Learning what a nanobody needs to bind an HNH domain-containing protein

Target, an HNH domain-containing protein from Eubacteriales: MLKSCQYCGRIHPKNYDCGRKPKRIKRDTKAYRFHRTQAWQDKSIEIRRRDHYLCQCCIRLMHGTMRKHNYDDLSVHHIVPIAEDYEQRLDDDNLITVCGHHHEMAESGQIDREVLHEIAKEQNEKREMQG
Starting design, a nanobody (the binder): EVQLVESGGGLVQPGGSLRLSCAASGSISYIFYMAWYRQAPGKGRELVAGIYSSGRTEYADSVKGRFTISRDNAKNTLYLQMNSLRPEDTAVYYCAFKIYLASEPNAKEYWGQGTLVTVSS

A model of the two together, with the target as the first chain:
Amino acid sequence: MLKSCQYCGRIHPKNYDCGRKPKRIKRDTKAYRFHRTQAWQDKSIEIRRRDHYLCQCCIRLMHGTMRKHNYDDLSVHHIVPIAEDYEQRLDDDNLITVCGHHHEMAESGQIDREVLHEIAKEQNEKREMQG
Amino acid sequence: EVQLVESGGGLVQPGGSLRLSCAASGSISYIFYMAWYRQAPGKGRELVAGIYSSGRTEYADSVKGRFTISRDNAKNTLYLQMNSLRPEDTAVYYCAFKIYLASEPNAKEYWGQGTLVTVSS
Repeated sequence: MLKSCQYCGRIHPKNYDCGRKPKRIKRDTKAYRFHRTQAWQDKSIEIRRRDHYLCQCCIRLMHGTMRKHNYDDLSVHHIVPIAEDYEQRLDDDNLITVCGHHHEMAESGQIDREVLHEIAKEQNEKREMQG
Repeated sequence: EVQLVESGGGLVQPGGSLRLSCAASGSISYIFYMAWYRQAPGKGRELVAGIYSSGRTEYADSVKGRFTISRDNAKNTLYLQMNSLRPEDTAVYYCAFKIYLASEPNAKEYWGQGTLVTVSS
């Protein structure tokens, strides 16, 4: 069957490889390998619990917040990325629970890392005081 | 609009004590950092003490052991307890907050108008 190709714009058979179809790239990086470890899975759960399963930027009504108590689309974000400093990969002060929107803001530099570090430290202090 | 109001300045003898306050008003999302700065006549503005949202503090070497920064998060109020005051502590003291607002993607820095502390015999 001939169809217009969404990648190259030419008409060719559906199964014809025109070389313009984006390849899905998986890289065997330290970050990729680390995210598959049991240690990360356990830490990720621990940090989500520390953060009460809420986006820590939304609860503080930071820019881009649609609702204060946001429990959707959460992930545990490395403030200093693994690629920059592998040794901080499991540090509680380097980990924060955020929604997808604030995760993108953090990665693009719209939220200073110093602020994210202080939020993580604040959460660590609250957890320690609760015992 | 966020406004910072300092109070507690005045004239005190060497060895005396003062407690400065700085209250923030307005629509505030998140206060990341609060600090006291001072500026003596003919000199630049210098950090005296700062406190982060985590509770972590920092002090200028010249005031360590004599000054204590603290806060009341419920009132968005910053304090500076100044003990064992010296003539060289004479300055206009300013509070400064770094604040995230819902309307802005970046933190903004807000300053009070200053309160004069004079340490003199």

The structures and the verdicts on binding here all come from computed predictions; nothing has been measured in a laboratory. Residues are numbered straight along each chain.

Q: Binder residue S103 sits in CDR3, the third binding loop, where it makes only slight contact with H63 of the target. The first variant is S103T, which keeps the hydroxyl and adds a methyl group. Does that small increase in size matter?

A: No real change is expected, so the starting design remains the current lead. T103 touches H63 as lightly as S103 did. The two side chains are similar in size and polarity, which probably explains the tie.

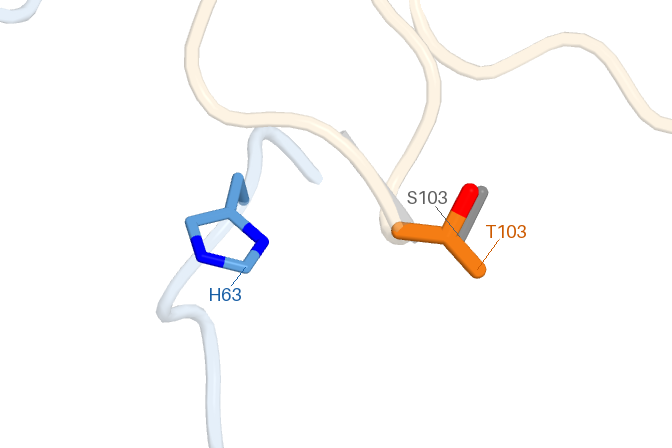
Close-up of S103T beside target residue H63, with the old side chain in gray, the new one in orange and the target in blue. Each close-up shows one of several predicted models, with close polar atoms joined by dashes; the text follows the consensus of the predictions, so the two can differ.

Q: The next variant joins two substitutions, F32N/P105H. In CDR1, F32 lies against E114, V115 and E118 on a target helix. In CDR3, P105 rests on H63. What happens when the first becomes a small polar residue and the second an aromatic one that can carry charge?

A: The pair is predicted to weaken binding severely, and the current lead stands. Neither new residue has a contact that can be trusted in the model. Losing the greasy ring of F32 is a likely part of the problem, but the two substitutions came together, so the blame can't be divided.

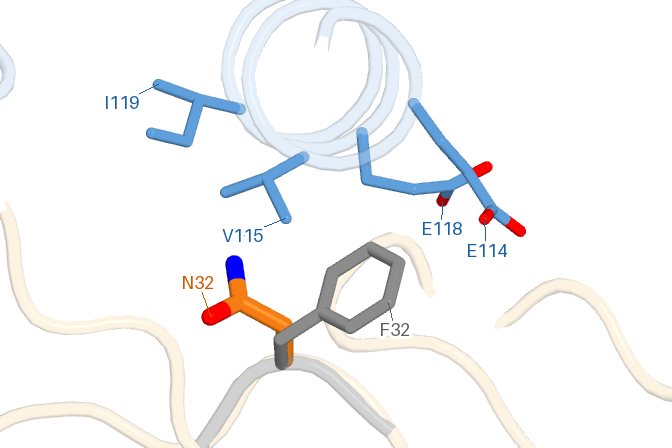
Close-up of F32N, laid onto the earlier design's pose, near target residues E114, V115, E118 and I119.

Q: F32 changes again, this time to another greasy residue, in F32I/E104Q. F32 starts with its contacts to E114, V115 and E118, while E104 in CDR3 only grazes H63. Can a branched aliphatic side chain stand in for the ring while E104 gives up its charge?

A: The prediction sees about the same binding, so the substitutions are not carried forward. I32 still reaches V115 and E118 but not E114, and Q104 grazes H63 as before. Elsewhere, Y30 of the binder gains a hydrogen bond to target E122. I32 is still hydrophobic, which may be why the pair is tolerated.

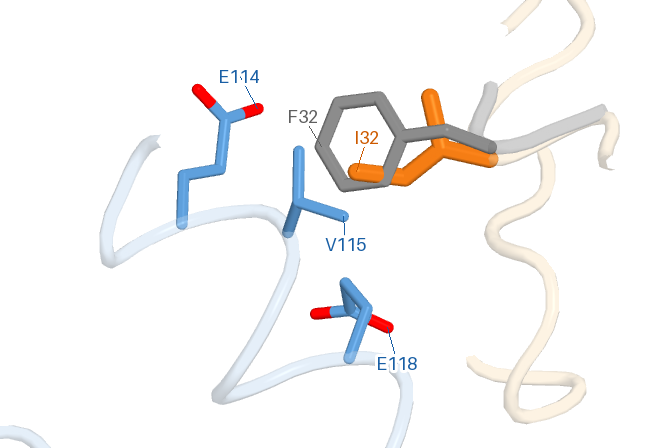
Close-up of F32I near target residues E114, V115 and E118.

Q: P105 now changes on its own. It sits in CDR3 against H63 of the target, and the variant P105T replaces its rigid ring with a smaller-looking, polar, more flexible side chain. Is the proline needed?

A: P105T comes out behind in the prediction, and P105 stays. The model gives no dependable placement for T105. A likely reason is that threonine lacks the nonpolar ring that proline lays against H63.

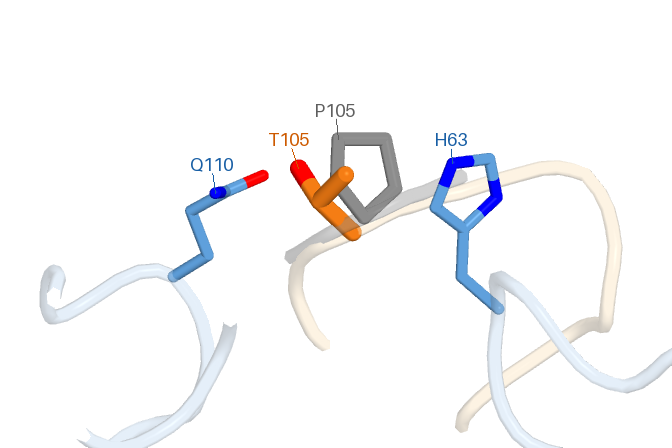
Close-up of P105T near target residues H63 and Q110.

Q: R56, in CDR2, forms a salt bridge with target E118, although it also lies close to K121, which has the same positive charge. The variant R56M removes the charge and keeps a long side chain. Does relief from K121 make up for the lost salt bridge?

A: It doesn't appear to: R56M is expected to hurt binding badly, and the current lead is unchanged. M56 has no reliable contacts in the model. Methionine is uncharged and cannot form a salt bridge with E118, which probably accounts for much of the loss.

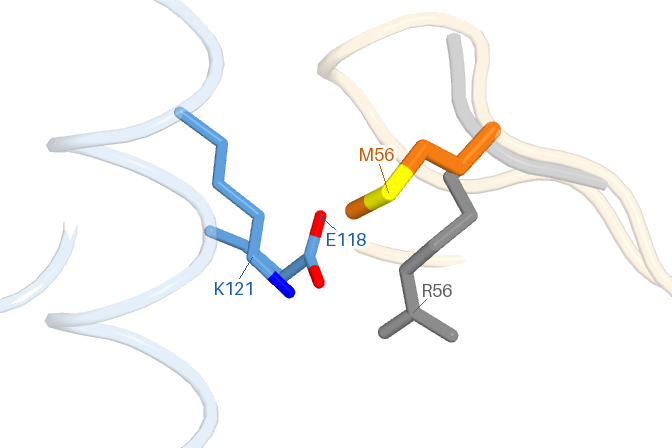
Close-up of R56M, laid onto the earlier design's pose, near target residues E118 and K121.

Q: S53 is also in CDR2, lightly touching E118 and E122 on the target. The variant S53A takes away its hydroxyl. Does the interface notice?

A: Hardly. The variant is predicted to bind about as well as the current lead, which keeps its serine. A53 makes the same light contacts, and Y30 gains a hydrogen bond to E122. The serine hydroxyl had no listed hydrogen bond here, so little was at stake.

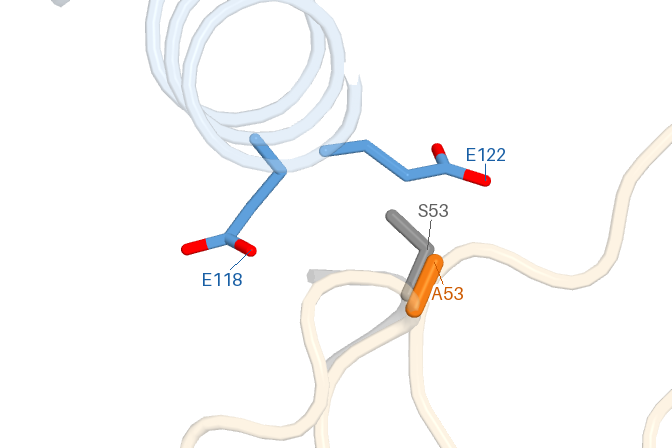
Close-up of S53A near target residues E118 and E122.

Q: Next door, S54 does more. It hydrogen-bonds to target E118 and sits against K121. What does a larger, greasy side chain do in its place, in the variant S54L?

A: S54L is predicted to weaken binding greatly, so S54 is retained. No contact of L54 can be relied on in the model. Leucine is bulkier than serine and cannot make a side-chain hydrogen bond, and either difference could be responsible.

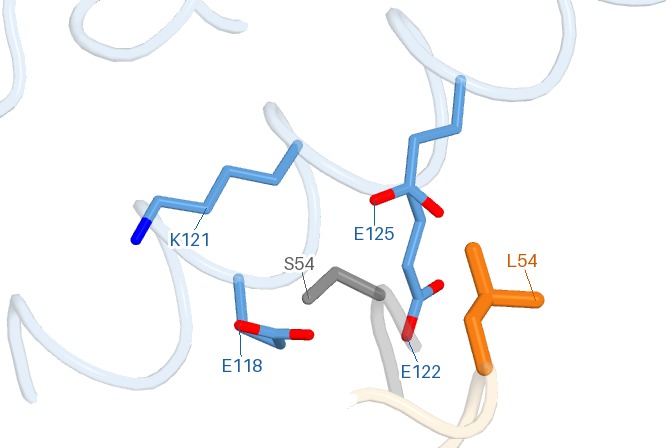
Close-up of S54L near target residues K121, E118, E122 and E125.

Q: Back in CDR3, S103 still touches H63 only lightly. The variant S103D puts a negative charge there. Is this position as relaxed about charge as it was about a methyl group?

A: Seemingly not. S103D comes out behind in the prediction, and the current lead holds. The model offers no trustworthy placement for D103. The added charge may be unwelcome at this spot, but the contacts don't show why.

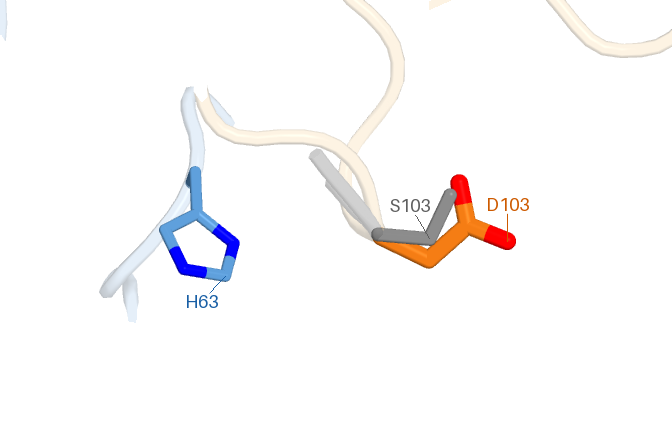
Close-up of S103D near target residue H63.

Q: The variant S54K/A102N changes two loops at once. S54 in CDR2 has its hydrogen bond to E118 and its contact with K121, while A102 in CDR3 uses its backbone to hydrogen-bond with H63. Could a lysine near the target's glutamates, together with a polar asparagine in CDR3, do better?

A: The pair is expected to hurt binding severely, and neither substitution is kept. Both new residues lack dependable contacts. Lysine is long and shares the positive charge of nearby K121, which may count against it, though A102N could equally be at fault.

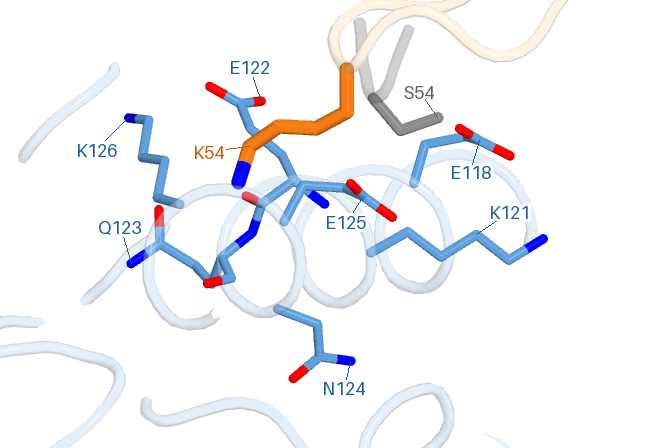
Close-up of S54K, laid onto the earlier design's pose, near target residues E118, K121, E122, Q123, N124, E125 and K126.

Q: L101 is in CDR3, just grazing L61 and H63 in a loop of the target. The variant L101D swaps its greasy side chain for a charged one. What does that do to the loop's hold on the target?

A: L101D is predicted to strengthen binding by a wide margin, and it becomes the current lead. D101 now forms a backbone-to-backbone hydrogen bond with H63, and neighboring A102 forms one with L61. S29 in CDR1 loses its hydrogen bond to the backbone of L61. Since the new bonds run through the backbone, the gain may come from how the loop settles rather than from the aspartate's charge touching the target.

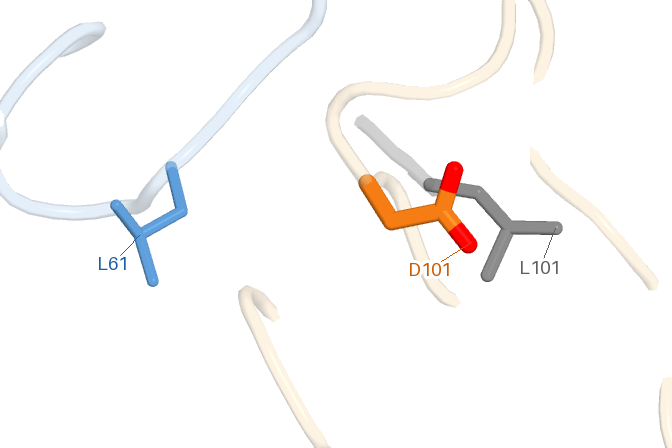
Close-up of L101D near target residue L61.

Q: Y100, beside the new D101, lies against M62 and V115 of the target. The variant Y100F removes only the hydroxyl and leaves the ring. Is the ring enough?

A: The prediction says no, and by a large margin: Y100F is expected to weaken binding, so Y100 remains. Yet F100 keeps both contacts, and S53 even gains a hydrogen bond to E122. The lost hydroxyl is the only chemical difference, but the listed contacts don't explain why it matters so much.

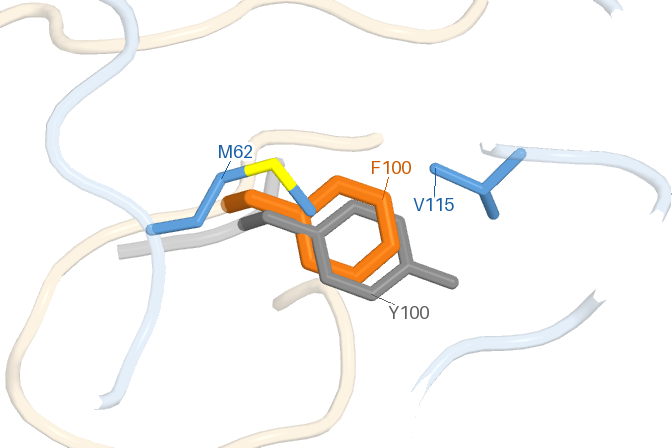
Close-up of Y100F near target residues M62 and V115.

Q: F32L/Y52F alters two aromatic residues. F32 contacts E114, V115 and E118, and Y52 in CDR2 lies against E118. Does the interface accept a leucine in CDR1 and a missing hydroxyl in CDR2?

A: This variant falls far behind in the prediction, and the current lead is untouched. L32 still meets V115 and E118, F52 still meets E118, and Y30 gains a hydrogen bond to E122. However, the backbone hydrogen bonds from D101 to H63 and from A102 to L61 disappear. Their loss may explain the drop, but which substitution causes it is unclear.

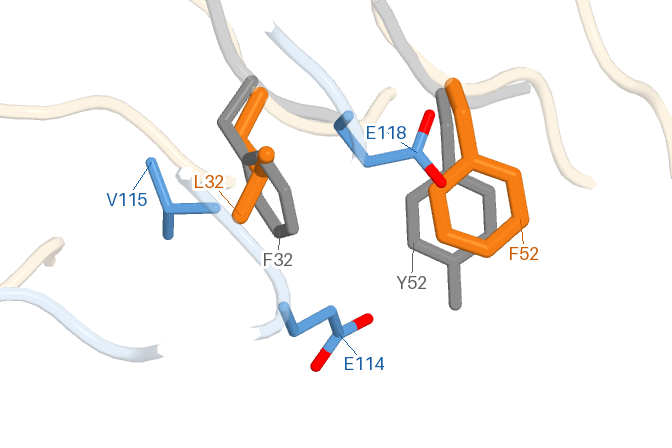
Close-up of F32L and Y52F near target residues E114, V115 and E118.

Q: F32L returns with a different partner in F32L/A102G. F32 has the same three helix contacts, and the backbone of A102 hydrogen-bonds to both L61 and H63. What follows when A102 loses its methyl group as well?

A: Binding is again predicted to be much weaker, and both original residues stay. Neither L32 nor G102 has a contact worth trusting. Glycine is more flexible than alanine and might loosen the loop, but the shared F32L prevents a firm assignment.

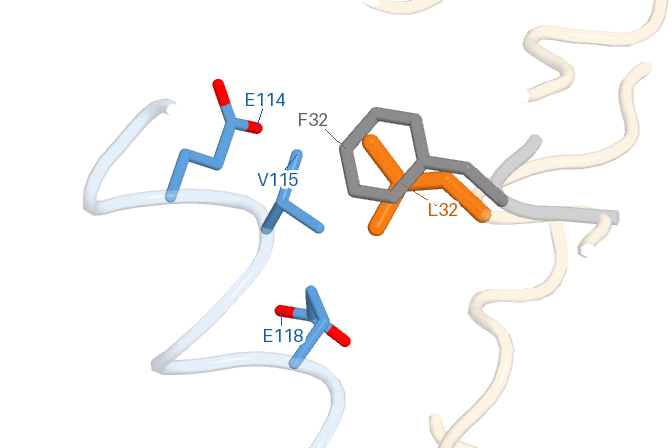
Close-up of F32L near target residues E114, V115 and E118.

Q: Y52 now changes alone. It sits in CDR2 against E118, and the variant Y52W gives it a larger aromatic side chain. Is more surface an advantage here?

A: Y52W is expected to hurt, so the tyrosine is kept. W52 stays against E118 and adds a hydrogen bond to E114, but A102 loses its backbone hydrogen bond with L61. The bulkier ring may disturb the fit enough to outweigh its own new bond.

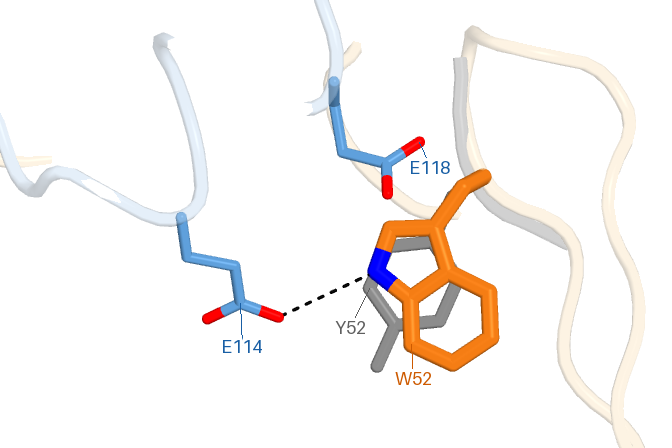
Close-up of Y52W near target residues E114 and E118.

Q: The same kind of swap comes to CDR1 in the variant Y30W. Y30 lies against R60 and I119 of the target. Does a larger aromatic side chain fare the same way here?

A: Here it comes out ahead in the prediction, and Y30W joins L101D in the current lead. W30 touches R60, M62, V115 and I119 and hydrogen-bonds to E122, while S53 gains a hydrogen bond to E122 too. Tryptophan's larger nonpolar surface probably helps it cover more of the target.

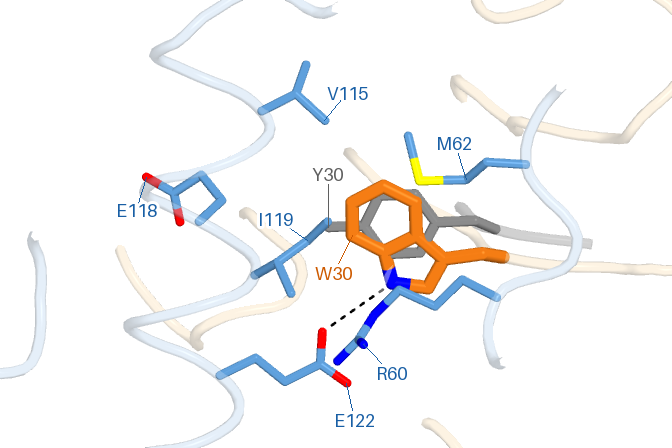
Close-up of Y30W near target residues R60, M62, V115, E118, I119 and E122.

Q: The variant S54A/A102L revisits two positions. S54 hydrogen-bonds to E118 and sits against K121 and E122. A102 hydrogen-bonds through its backbone to L61 and H63. What if the first loses its hydroxyl and the second gains a larger greasy side chain?

A: The pair is predicted to strengthen binding, and both substitutions enter the current lead. A54 keeps its contacts with K121 and E122 and bonds to E118 through its backbone. L102 keeps its backbone bonds and adds contacts with L61 and T65. S53 gains hydrogen bonds to E118, while R56 loses its salt bridge with that residue. The added nonpolar contact from L102 is a plausible source of the gain, but the pair was not separated.

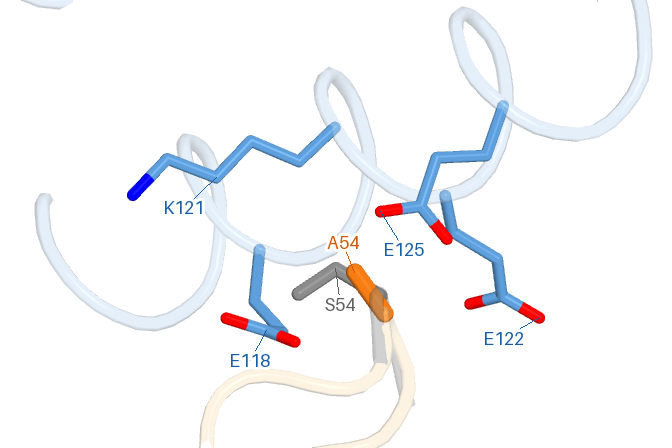
Close-up of S54A near target residues E118, K121, E122 and E125.

The best design overall carries Y30W, S54A, L101D and A102L, and is predicted to bind far better than the start: EVQLVESGGGLVQPGGSLRLSCAASGSISWIFYMAWYRQAPGKGRELVAGIYSAGRTEYADSVKGRFTISRDNAKNTLYLQMNSLRPEDTAVYYCAFKIYDLSEPNAKEYWGQGTLVTVSS

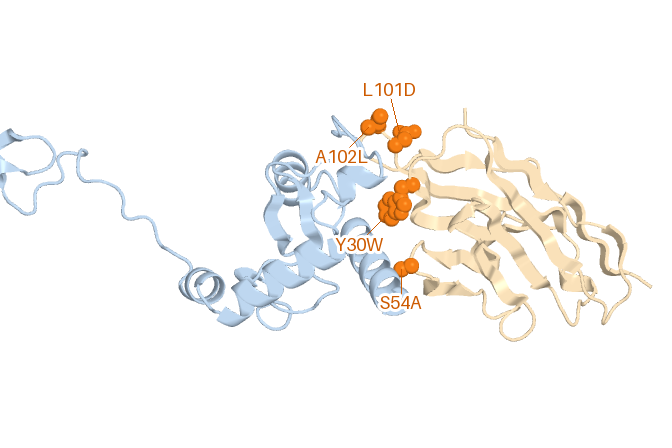
The whole final complex, with the target in pale blue, the binder in pale orange and the side chains that differ from the start as orange spheres.

What does this target want from a binder? The predictions favor a broad aromatic residue at position 30, where tryptophan spans R60, M62, V115 and I119. Position 32 seems to want a hydrophobic side chain: phenylalanine is the safe choice, isoleucine was tolerated alongside E104Q, and leucine appeared only in pairs that did badly. At 52 and 100, tyrosine is favored, since W52 and F100 each did worse alone.

In CDR2, the glutamates of the target helix favor a positive charge at 56; in the final model, R56 pairs with E114. Position 54 seems to need a small residue, since serine and alanine appear in good designs while leucine did badly alone and lysine did badly in a pair. Position 53 accepts serine or alanine.

In CDR3, aspartate is strongly favored at 101, but that doesn't extend to 103, where serine or threonine is the better choice. Leucine at 102 looks promising, though it was tried only together with S54A, and the asparagine and glycine failures there were also in pairs. Proline is best kept at 105. Above all, the predictions advise against losing the charge at 56, adding bulk at 54, or trimming the hydroxyl from Y100.